Designing an antibody Fv against a bacterial TusA family sulfurtransferase

Target, a sulfurtransferase TusA family protein: MKHDYEIDTFGLSCPVPIMKVAEEFKNIPEGSVLKVVASDEGIVEDLKSYCKKTNHEFLSYEISLPEYIVYVKK

Starting Fv, numbered sequentially along each chain: VH: QVQLVQSGAEVKKPGASVKVSCKASGYTFTRALINWMRQAPGQGLEWMGWINPKNGGTTYADKFQGRVTFTLDTSISTAYMELSRLRSDDTAVYYCARPRGGSSTTALGKWGQGTLVTVSS VL: DVVMTQSPLSLPVTLGQPASISCRSSQSLLVSPGFSFLHWYLQKPGQSPQLLIYLGRMQAWGVPDRFSGSGSGTDFTLKISRVEAEDVGVYYCMQSLQLPHTFGQGTKLEIK

The predicted pose of the binder on its target:
Amino acid sequence: MKHDYEIDTFGLSCPVPIMKVAEEFKNIPEGSVLKVVASDEGIVEDLKSYCKKTNHEFLSYEISLPEYIVYVKK
Amino acid sequence: QVQLVQSGAEVKKPGASVKVSCKASGYTFTRALINWMRQAPGQGLEWMGWINPKNGGTTYADKFQGRVTFTLDTSISTAYMELSRLRSDDTAVYYCARPRGGSSTTALGKWGQGTLVTVSS
Amino acid sequence: DVVMTQSPLSLPVTLGQPASISCRSSQSLLVSPGFSFLHWYLQKPGQSPQLLIYLGRMQAWGVPDRFSGSGSGTDFTLKISRVEAEDVGVYYCMQSLQLPHTFGQGTKLEIK
Repeated sequence: MKHDYEIDTFGLSCPVPIMKVAEEFKNIPEGSVLKVVASDEGIVEDLKSYCKKTNHEFLSYEISLPEYIVYVKK
Repeated sequence: QVQLVQSGAEVKKPGASVKVSCKASGYTFTRALINWMRQAPGQGLEWMGWINPKNGGTTYADKFQGRVTFTLDTSISTAYMELSRLRSDDTAVYYCARPRGGSSTTALGKWGQGTLVTVSS
Repeated sequence: DVVMTQSPLSLPVTLGQPASISCRSSQSLLVSPGFSFLHWYLQKPGQSPQLLIYLGRMQAWGVPDRFSGSGSGTDFTLKISRVEAEDVGVYYCMQSLQLPHTFGQGTKLEIK
């Protein structure tokens, strides 16, 4: 999927990946698509809940073990 | 689907030991800690500790140190909690639970069904 | 140990009305802006606890939208926007910042 920014959280465990994504969202423009790379399987549900709570958009995810890749829009 | 299925209810006398099993399915057993809690009748929840299935490392709440032992049989994806020198105030429902996601800590996303242990003279 | 204090301990509610449960910790549970190691569980009658809210405000998957968590640091609130019959049970907050992990005393929600 096409994206504007990328953050790598591979090797980090819950809840560190979702905290890093939240910080990155502060630093990117409205409407940007962020690609999140993680090894923590909880990241998919974390980002769904985070986008719901903060009114951001969960776009899609893909699994290419050992990676979980998630696309979200600010 | 992630499931934690516990062994059946037990009735014990004071001074005995009890061993409760917690069989995991639907995920890679070594990827999440197994936490143990208990709940006395009509009372709240109490954390007893955890075991890391990846390396067998244990952490016990101080209250239970010396009386509780957590063990594993990874060949059947099962965790065990053994509580020794039972007293009547150990009568409780005992729960296993795992954290949400594939990581090792924090919110307990999946709980076993509970195992009632009754200690009576 | 971190002491978790819930109020009220008993909460009778009329169906369809909002409900609010408070949880206070003896130490800050904040780990980064917007995230606290504070979680909410519901134990329905005869069942094991189920996770509702994690990290202070994050809704667990499959939990109805009428449940929300707020607060930061030491003061946390669980809100139910419209109580339904299936919401009956005991609500617990839990902190996972320090060992031992500790629970609040529980808040029993009942339909009056």

All structures and binding effects described here are computed predictions, not measurements.

1. What do heavy-chain R100K and light-chain F37M and Y54R do together? Predicted binding is far weaker. In the starting design, R100 forms salt bridges with target E45 and D46, F37 rests on target P15, and Y54 hydrogen-bonds to target D46. The variant cannot be placed reliably on the target, and no single swap can be blamed.

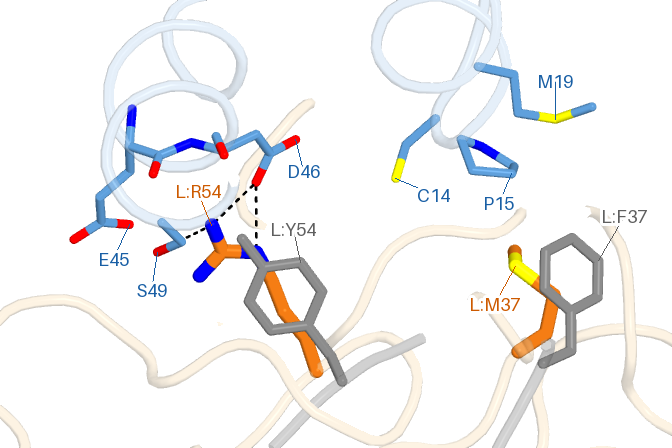
Light-chain Y54R and F37M near target P15, E45 and D46, with old side chains gray, new ones orange and target residues blue. Throughout, dashed lines are the polar contacts of just the one model drawn; the text goes by what most predictions agree on, which may be fewer bonds.

2. How does light-chain R57F, in CDR-L2, fare? It strengthens predicted binding. The arginine lies against target K53, a like charge, whereas phenylalanine packs against both K53 and target Y50. Added nonpolar contact and less repulsion probably outweigh a lost hydrogen bond from the light-chain G69 backbone to K53. This variant becomes the parent sequence.

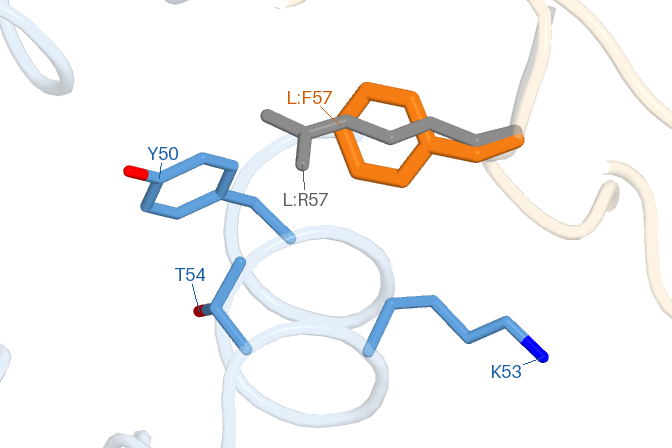
Light-chain R57F beside target Y50, K53 and T54.

3. What follows from heavy-chain S103G with light-chain F37L and M58L? Predicted binding is stronger, and all three swaps enter the parent sequence. G103 skims target S13, C14 and D40, where serine skims only S13. L37 loosens the contact with target P15, and L58 keeps target S49 and Y50 but gives up D46. Heavy-chain R100 also loses its bridge to target E45, so the contacts do not explain the gain.

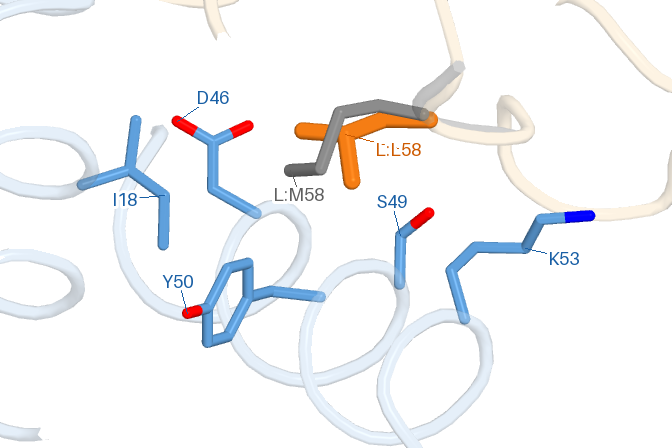
Light-chain M58L with target D46, S49 and Y50.

4. What if heavy-chain R100Y and T106I accompany light-chain F57E? The result is far weaker predicted binding, with no dependable pose. In the parent sequence, R100 pairs with target D46, T106 sits against target C14, and F57 covers target Y50 and K53. Disturbing any of these could contribute.

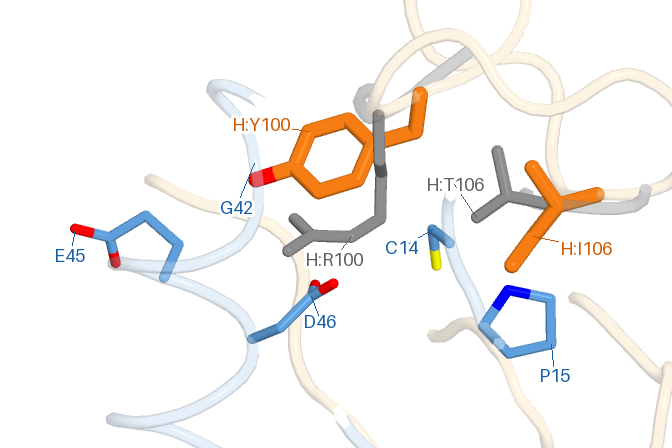
Heavy-chain T106I and R100Y near target C14, E45 and D46.

5. How do light-chain Y54N and L58D affect the design? They weaken predicted binding greatly. Y54 normally hydrogen-bonds to and packs against target D46, while L58 meets target S49 and Y50. The new arrangement is uncertain, but asparagine may fall short of D46, and aspartate may be repelled by it.

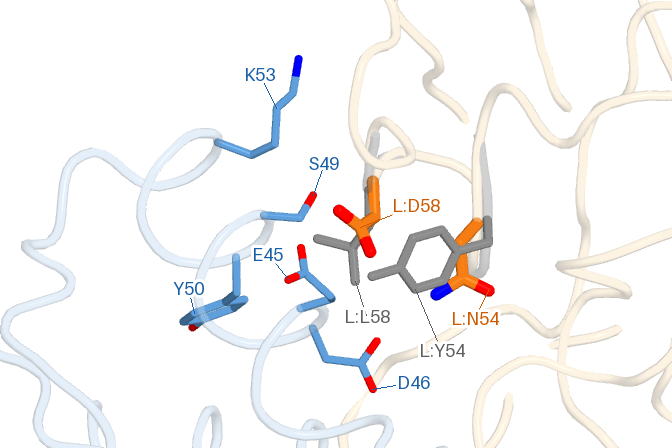
Light-chain L58D and Y54N laid onto the earlier pose, near target D46, S49 and Y50.

6. What about heavy-chain R98K and G103S with light-chain L58R? Predicted binding is much weaker. In the parent sequence, R98 bridges to target E41, G103 brushes target S13, C14 and D40, and L58 contacts target S49 and Y50. Arginine may be unwelcome near target K53, though the variant yields no trustworthy pose to check this.

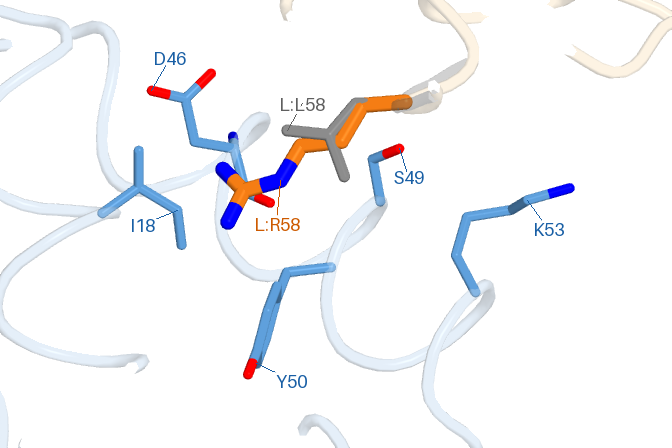
Light-chain L58R laid onto the earlier pose, near target S49, Y50 and K53.

7. What does light-chain F35V do in CDR-L1? It makes predicted binding weaker. The phenylalanine ring spans I18, M19, A22 and Y50, a hydrophobic patch on the target's helices, while valine only grazes M19 and A22. Valine seems too small, and new contacts from light-chain P33 to target E23 and light-chain F57 to target T54 do not compensate.

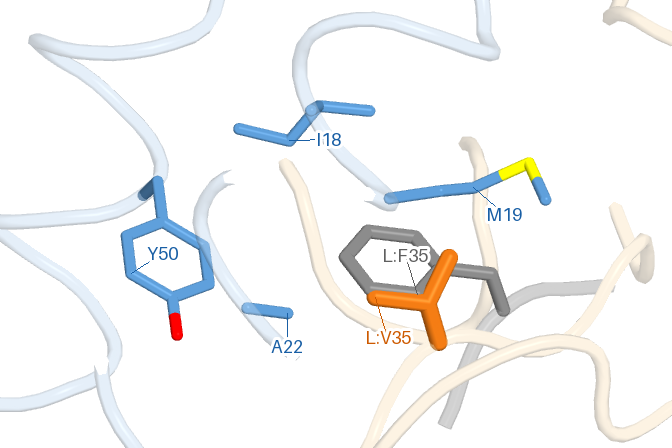
Light-chain F35V with target I18, M19, A22 and Y50.

8. How does heavy-chain R98D, a charge reversal in CDR-H3, compare? Predicted binding weakens. Arginine forms a salt bridge with target E41, but aspartate makes no lasting contact with the target. A short, negative side chain is probably a poor partner for this acidic loop.

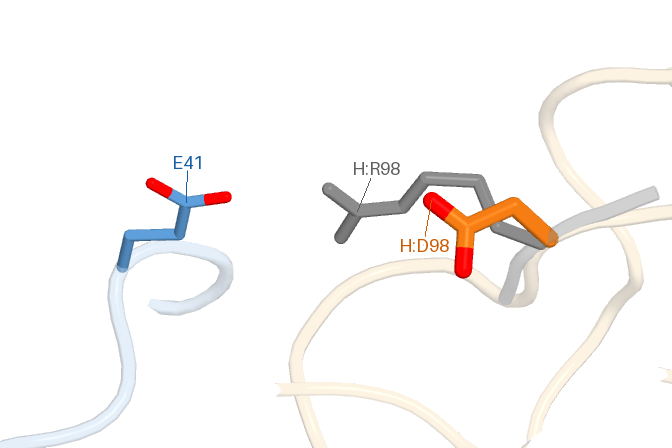
Heavy-chain R98D beside target E41.

9. What comes of heavy-chain G101S and T106S, both in CDR-H3? The pair gives stronger predicted binding and joins the parent sequence. G101 only brushes target C14 and D40, whereas S101 hydrogen-bonds to D40, replacing a bond from the heavy-chain G102 backbone. S106 eases away from C14, and heavy-chain R31 gains a salt bridge with target E41. The new polar contacts may explain the gain, but neither swap is tested alone.

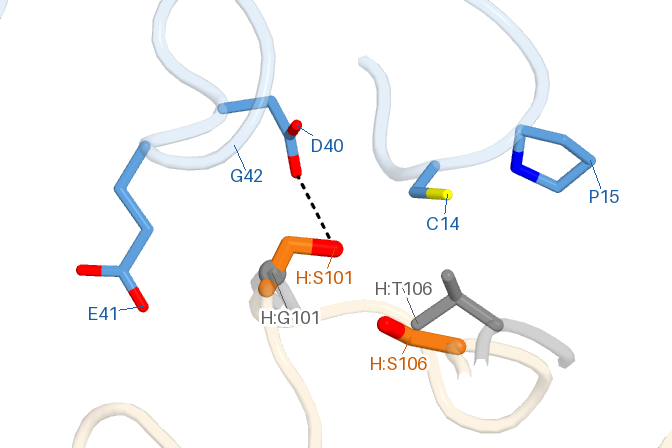
Heavy-chain G101S and T106S near target C14, D40 and E41.

10. What happens with heavy-chain R100G and light-chain F57Y? Predicted binding becomes far weaker. R100 reaches both target E45 and D46 in the current parent sequence, and glycine holds neither. Y57 keeps target K53 but loses Y50. The links from heavy-chain R31 to target E41 and heavy-chain S101 to target D40 also disappear, so several losses may add up.

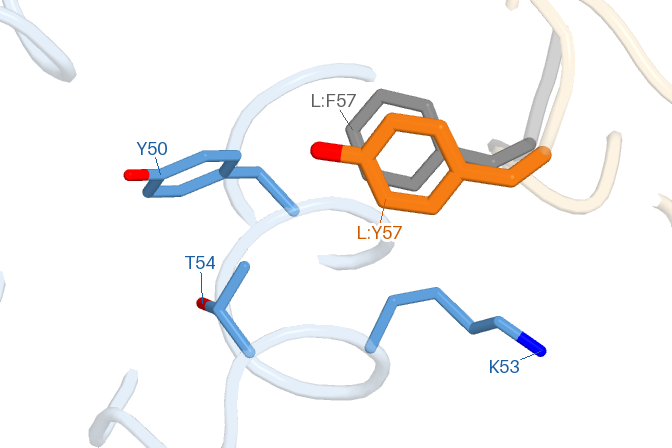
Light-chain F57Y with target Y50, K53 and T54.

11. What does heavy-chain R100Y do on its own? This single swap leaves predicted binding far weaker. Tyrosine hardly reaches target E45 and D46, the arginine's salt-bridge partners, and heavy-chain R98 and S101 lose their bonds to target E41 and D40. Bulk apparently cannot replace charge here, and this swap could be enough to account for variant 4.

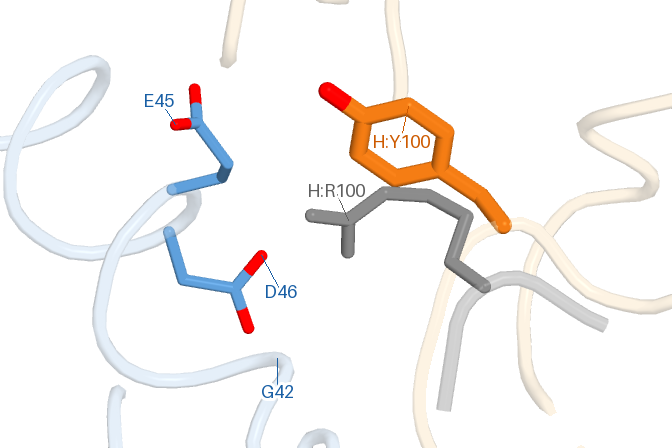
Heavy-chain R100Y near target G42, E45 and D46.

12. How do heavy-chain A32S, L33I and G102E fare together? Predicted binding is weaker. The two CDR-H1 positions, 32 and 33, have no stable target contact before or after. G102 lightly touches target D40 and E41, E102 lightly touches target S13 and D40, and heavy-chain R31 loses its bridge to E41. Repulsion from the acidic loop is plausible, though the other swaps may act indirectly.

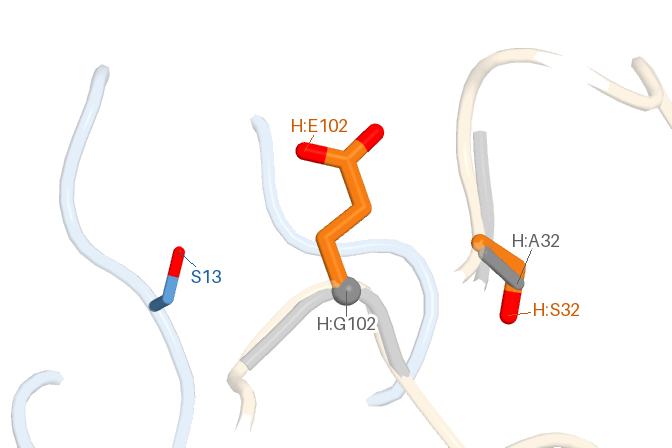
Heavy-chain G102E and A32S with target S13.

13. What is the effect of heavy-chain R31Y with light-chain F35D? Much weaker predicted binding follows, and the model settles on no reliable pose. The swaps remove both the charge that pairs with target E41 and the ring that covers target I18, M19, A22 and Y50. Burying aspartate against that patch would probably be costly.

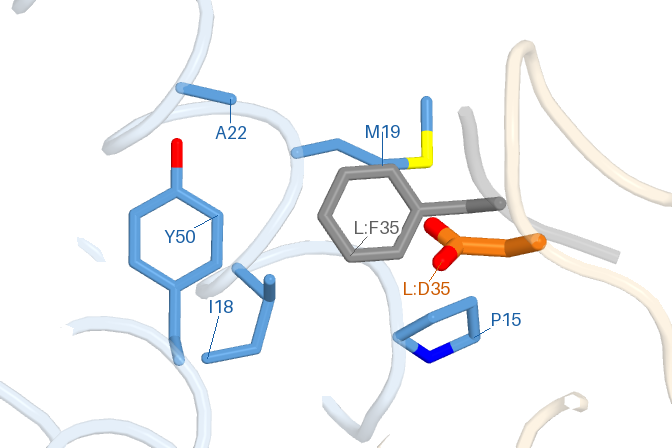
Light-chain F35D near target I18, M19, A22 and Y50.

14. What does the light-chain framework swap Y54E change? Predicted binding is far weaker. Tyrosine packs against target D46 and hydrogen-bonds to it, while glutamate puts a negative charge close to the same carboxylate. Trading a favorable contact for repulsion is the likely cause.

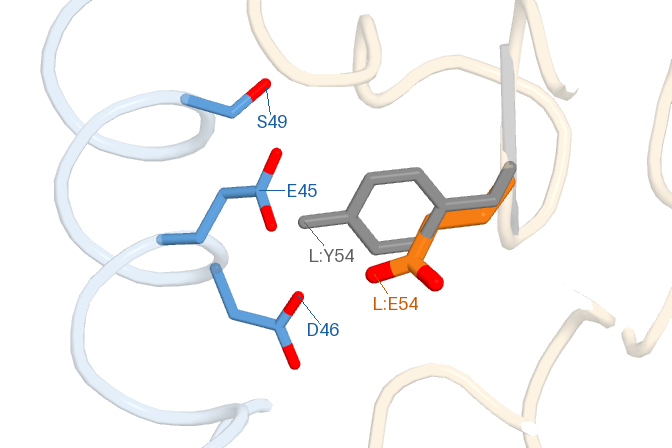
Light-chain Y54E beside target E45, D46 and S49.

15. How does the design respond to heavy-chain T105V in CDR-H3? Predicted binding is essentially unchanged, and the parent sequence keeps threonine. The two similarly shaped side chains only graze target C14 and P15, which suggests the hydroxyl matters little. Heavy-chain S101 loses its hydrogen bond to target D40 without evident cost.

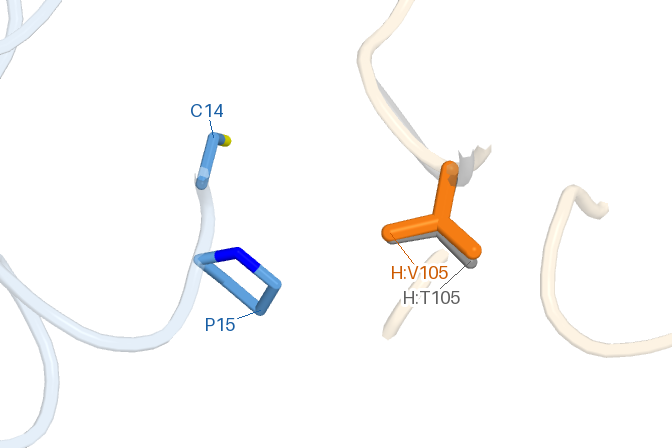
Heavy-chain T105V with target C14 and P15.

16. What results from heavy-chain R31F plus light-chain F35Q and F57W? Together they make predicted binding much weaker. F31 merely brushes target E41 where arginine forms a salt bridge, and Q35 keeps only faint contact with target I18 and M19. W57 adds target T54 to Y50 and K53, and light-chain L55 gains target C14, but the losses appear to dominate.

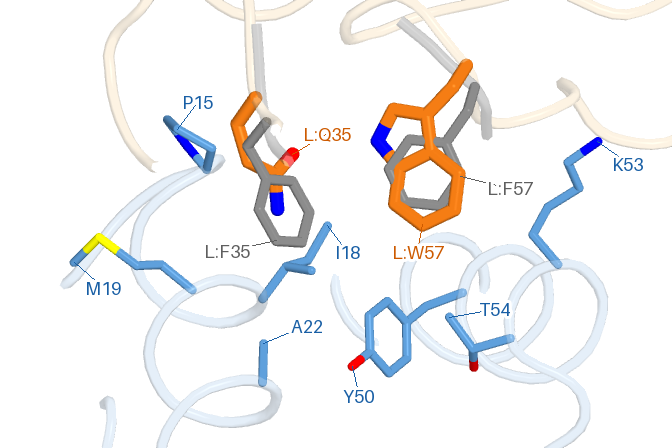
Light-chain F57W and F35Q near target I18, M19, Y50, K53 and T54.

17. What do heavy-chain S101R and light-chain F35R bring? Predicted binding weakens sharply, and the variant has no well-defined pose. The serine they replace bonds to target D40, and the phenylalanine covers the target's hydrophobic patch. Arginine may crowd the first site or be too polar for the second, but the effects cannot be separated.

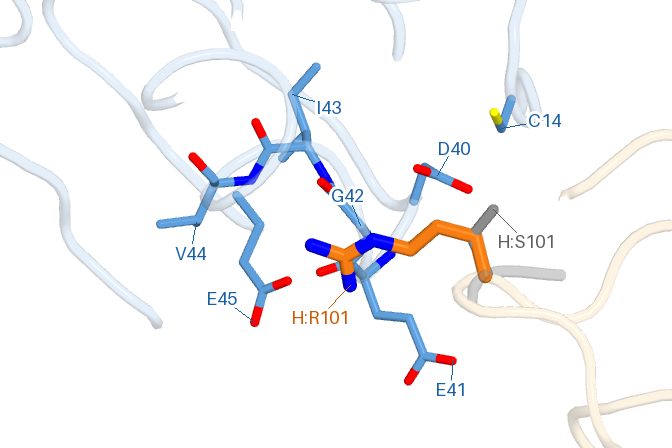
Heavy-chain S101R laid onto the earlier pose, near target C14, D40 and E41.

18. How do heavy-chain G103E and light-chain V31I compare with the parent sequence? They give weaker predicted binding. E103 packs against target S13, which glycine only skims, and I31 adds target P15 to its contact with M19. However, heavy-chain R31 and S101 lose their bonds to target E41 and D40, perhaps because the added negative charge unsettles that region.

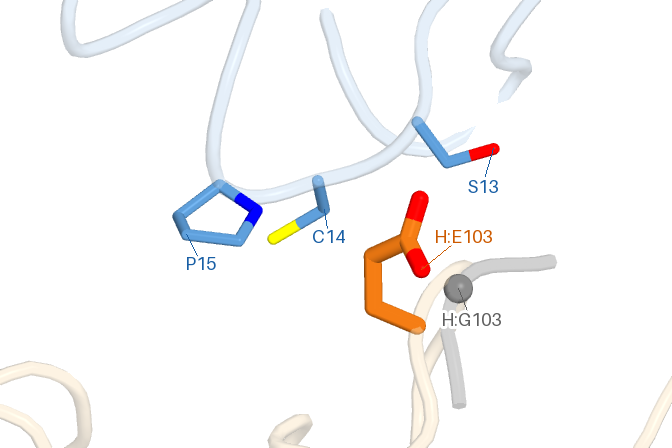
Heavy-chain G103E beside target S13, C14 and P15.

The best design overall is variant 9, with far stronger predicted binding than the start and a confidently modelled interface. It carries heavy-chain G101S, S103G and T106S, and light-chain F37L, R57F and M58L.

Final Fv: VH: QVQLVQSGAEVKKPGASVKVSCKASGYTFTRALINWMRQAPGQGLEWMGWINPKNGGTTYADKFQGRVTFTLDTSISTAYMELSRLRSDDTAVYYCARPRSGGSTSALGKWGQGTLVTVSS VL: DVVMTQSPLSLPVTLGQPASISCRSSQSLLVSPGFSLLHWYLQKPGQSPQLLIYLGFLQAWGVPDRFSGSGSGTDFTLKISRVEAEDVGVYYCMQSLQLPHTFGQGTKLEIK

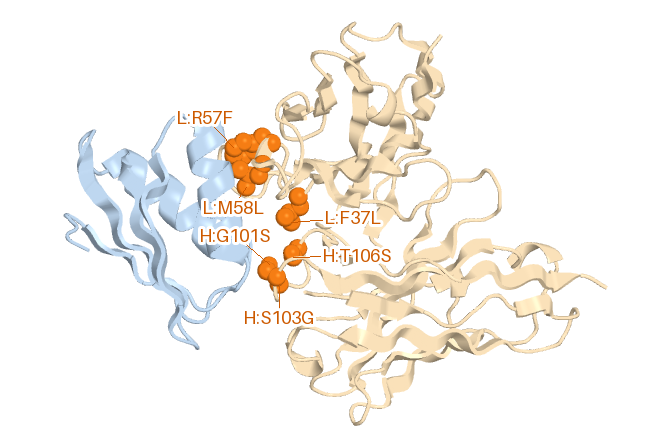
The whole final complex, with the target pale blue, the binder pale orange and side chains that differ from the start as orange spheres.

Against the target's acidic D40, E41, E45 and D46, the predictions favor positive charges and hydrogen-bond donors. Single swaps support arginine at heavy-chain 100, arginine at heavy-chain 98 to a lesser degree, and tyrosine at light-chain 54. Heavy-chain R31 and S101 fit the same pattern, though they change only in combinations.

On the target's helices, the predictions favor large nonpolar side chains: phenylalanine at light-chain 35 for target I18, M19, A22 and Y50, and phenylalanine at light-chain 57 for target Y50 and K53. Leucine at light-chain 58 and small residues at heavy-chain 101 to 103 belong to the favored combinations, with their individual effects unresolved.

For strong predicted binding, avoid removing the contacting arginines, shrinking light-chain F35, or placing negative charge near the target's acidic residues. Polar or charged replacements at light-chain 35 and 58 also look risky, and extra packing elsewhere does not reliably repay a lost salt bridge or aromatic contact.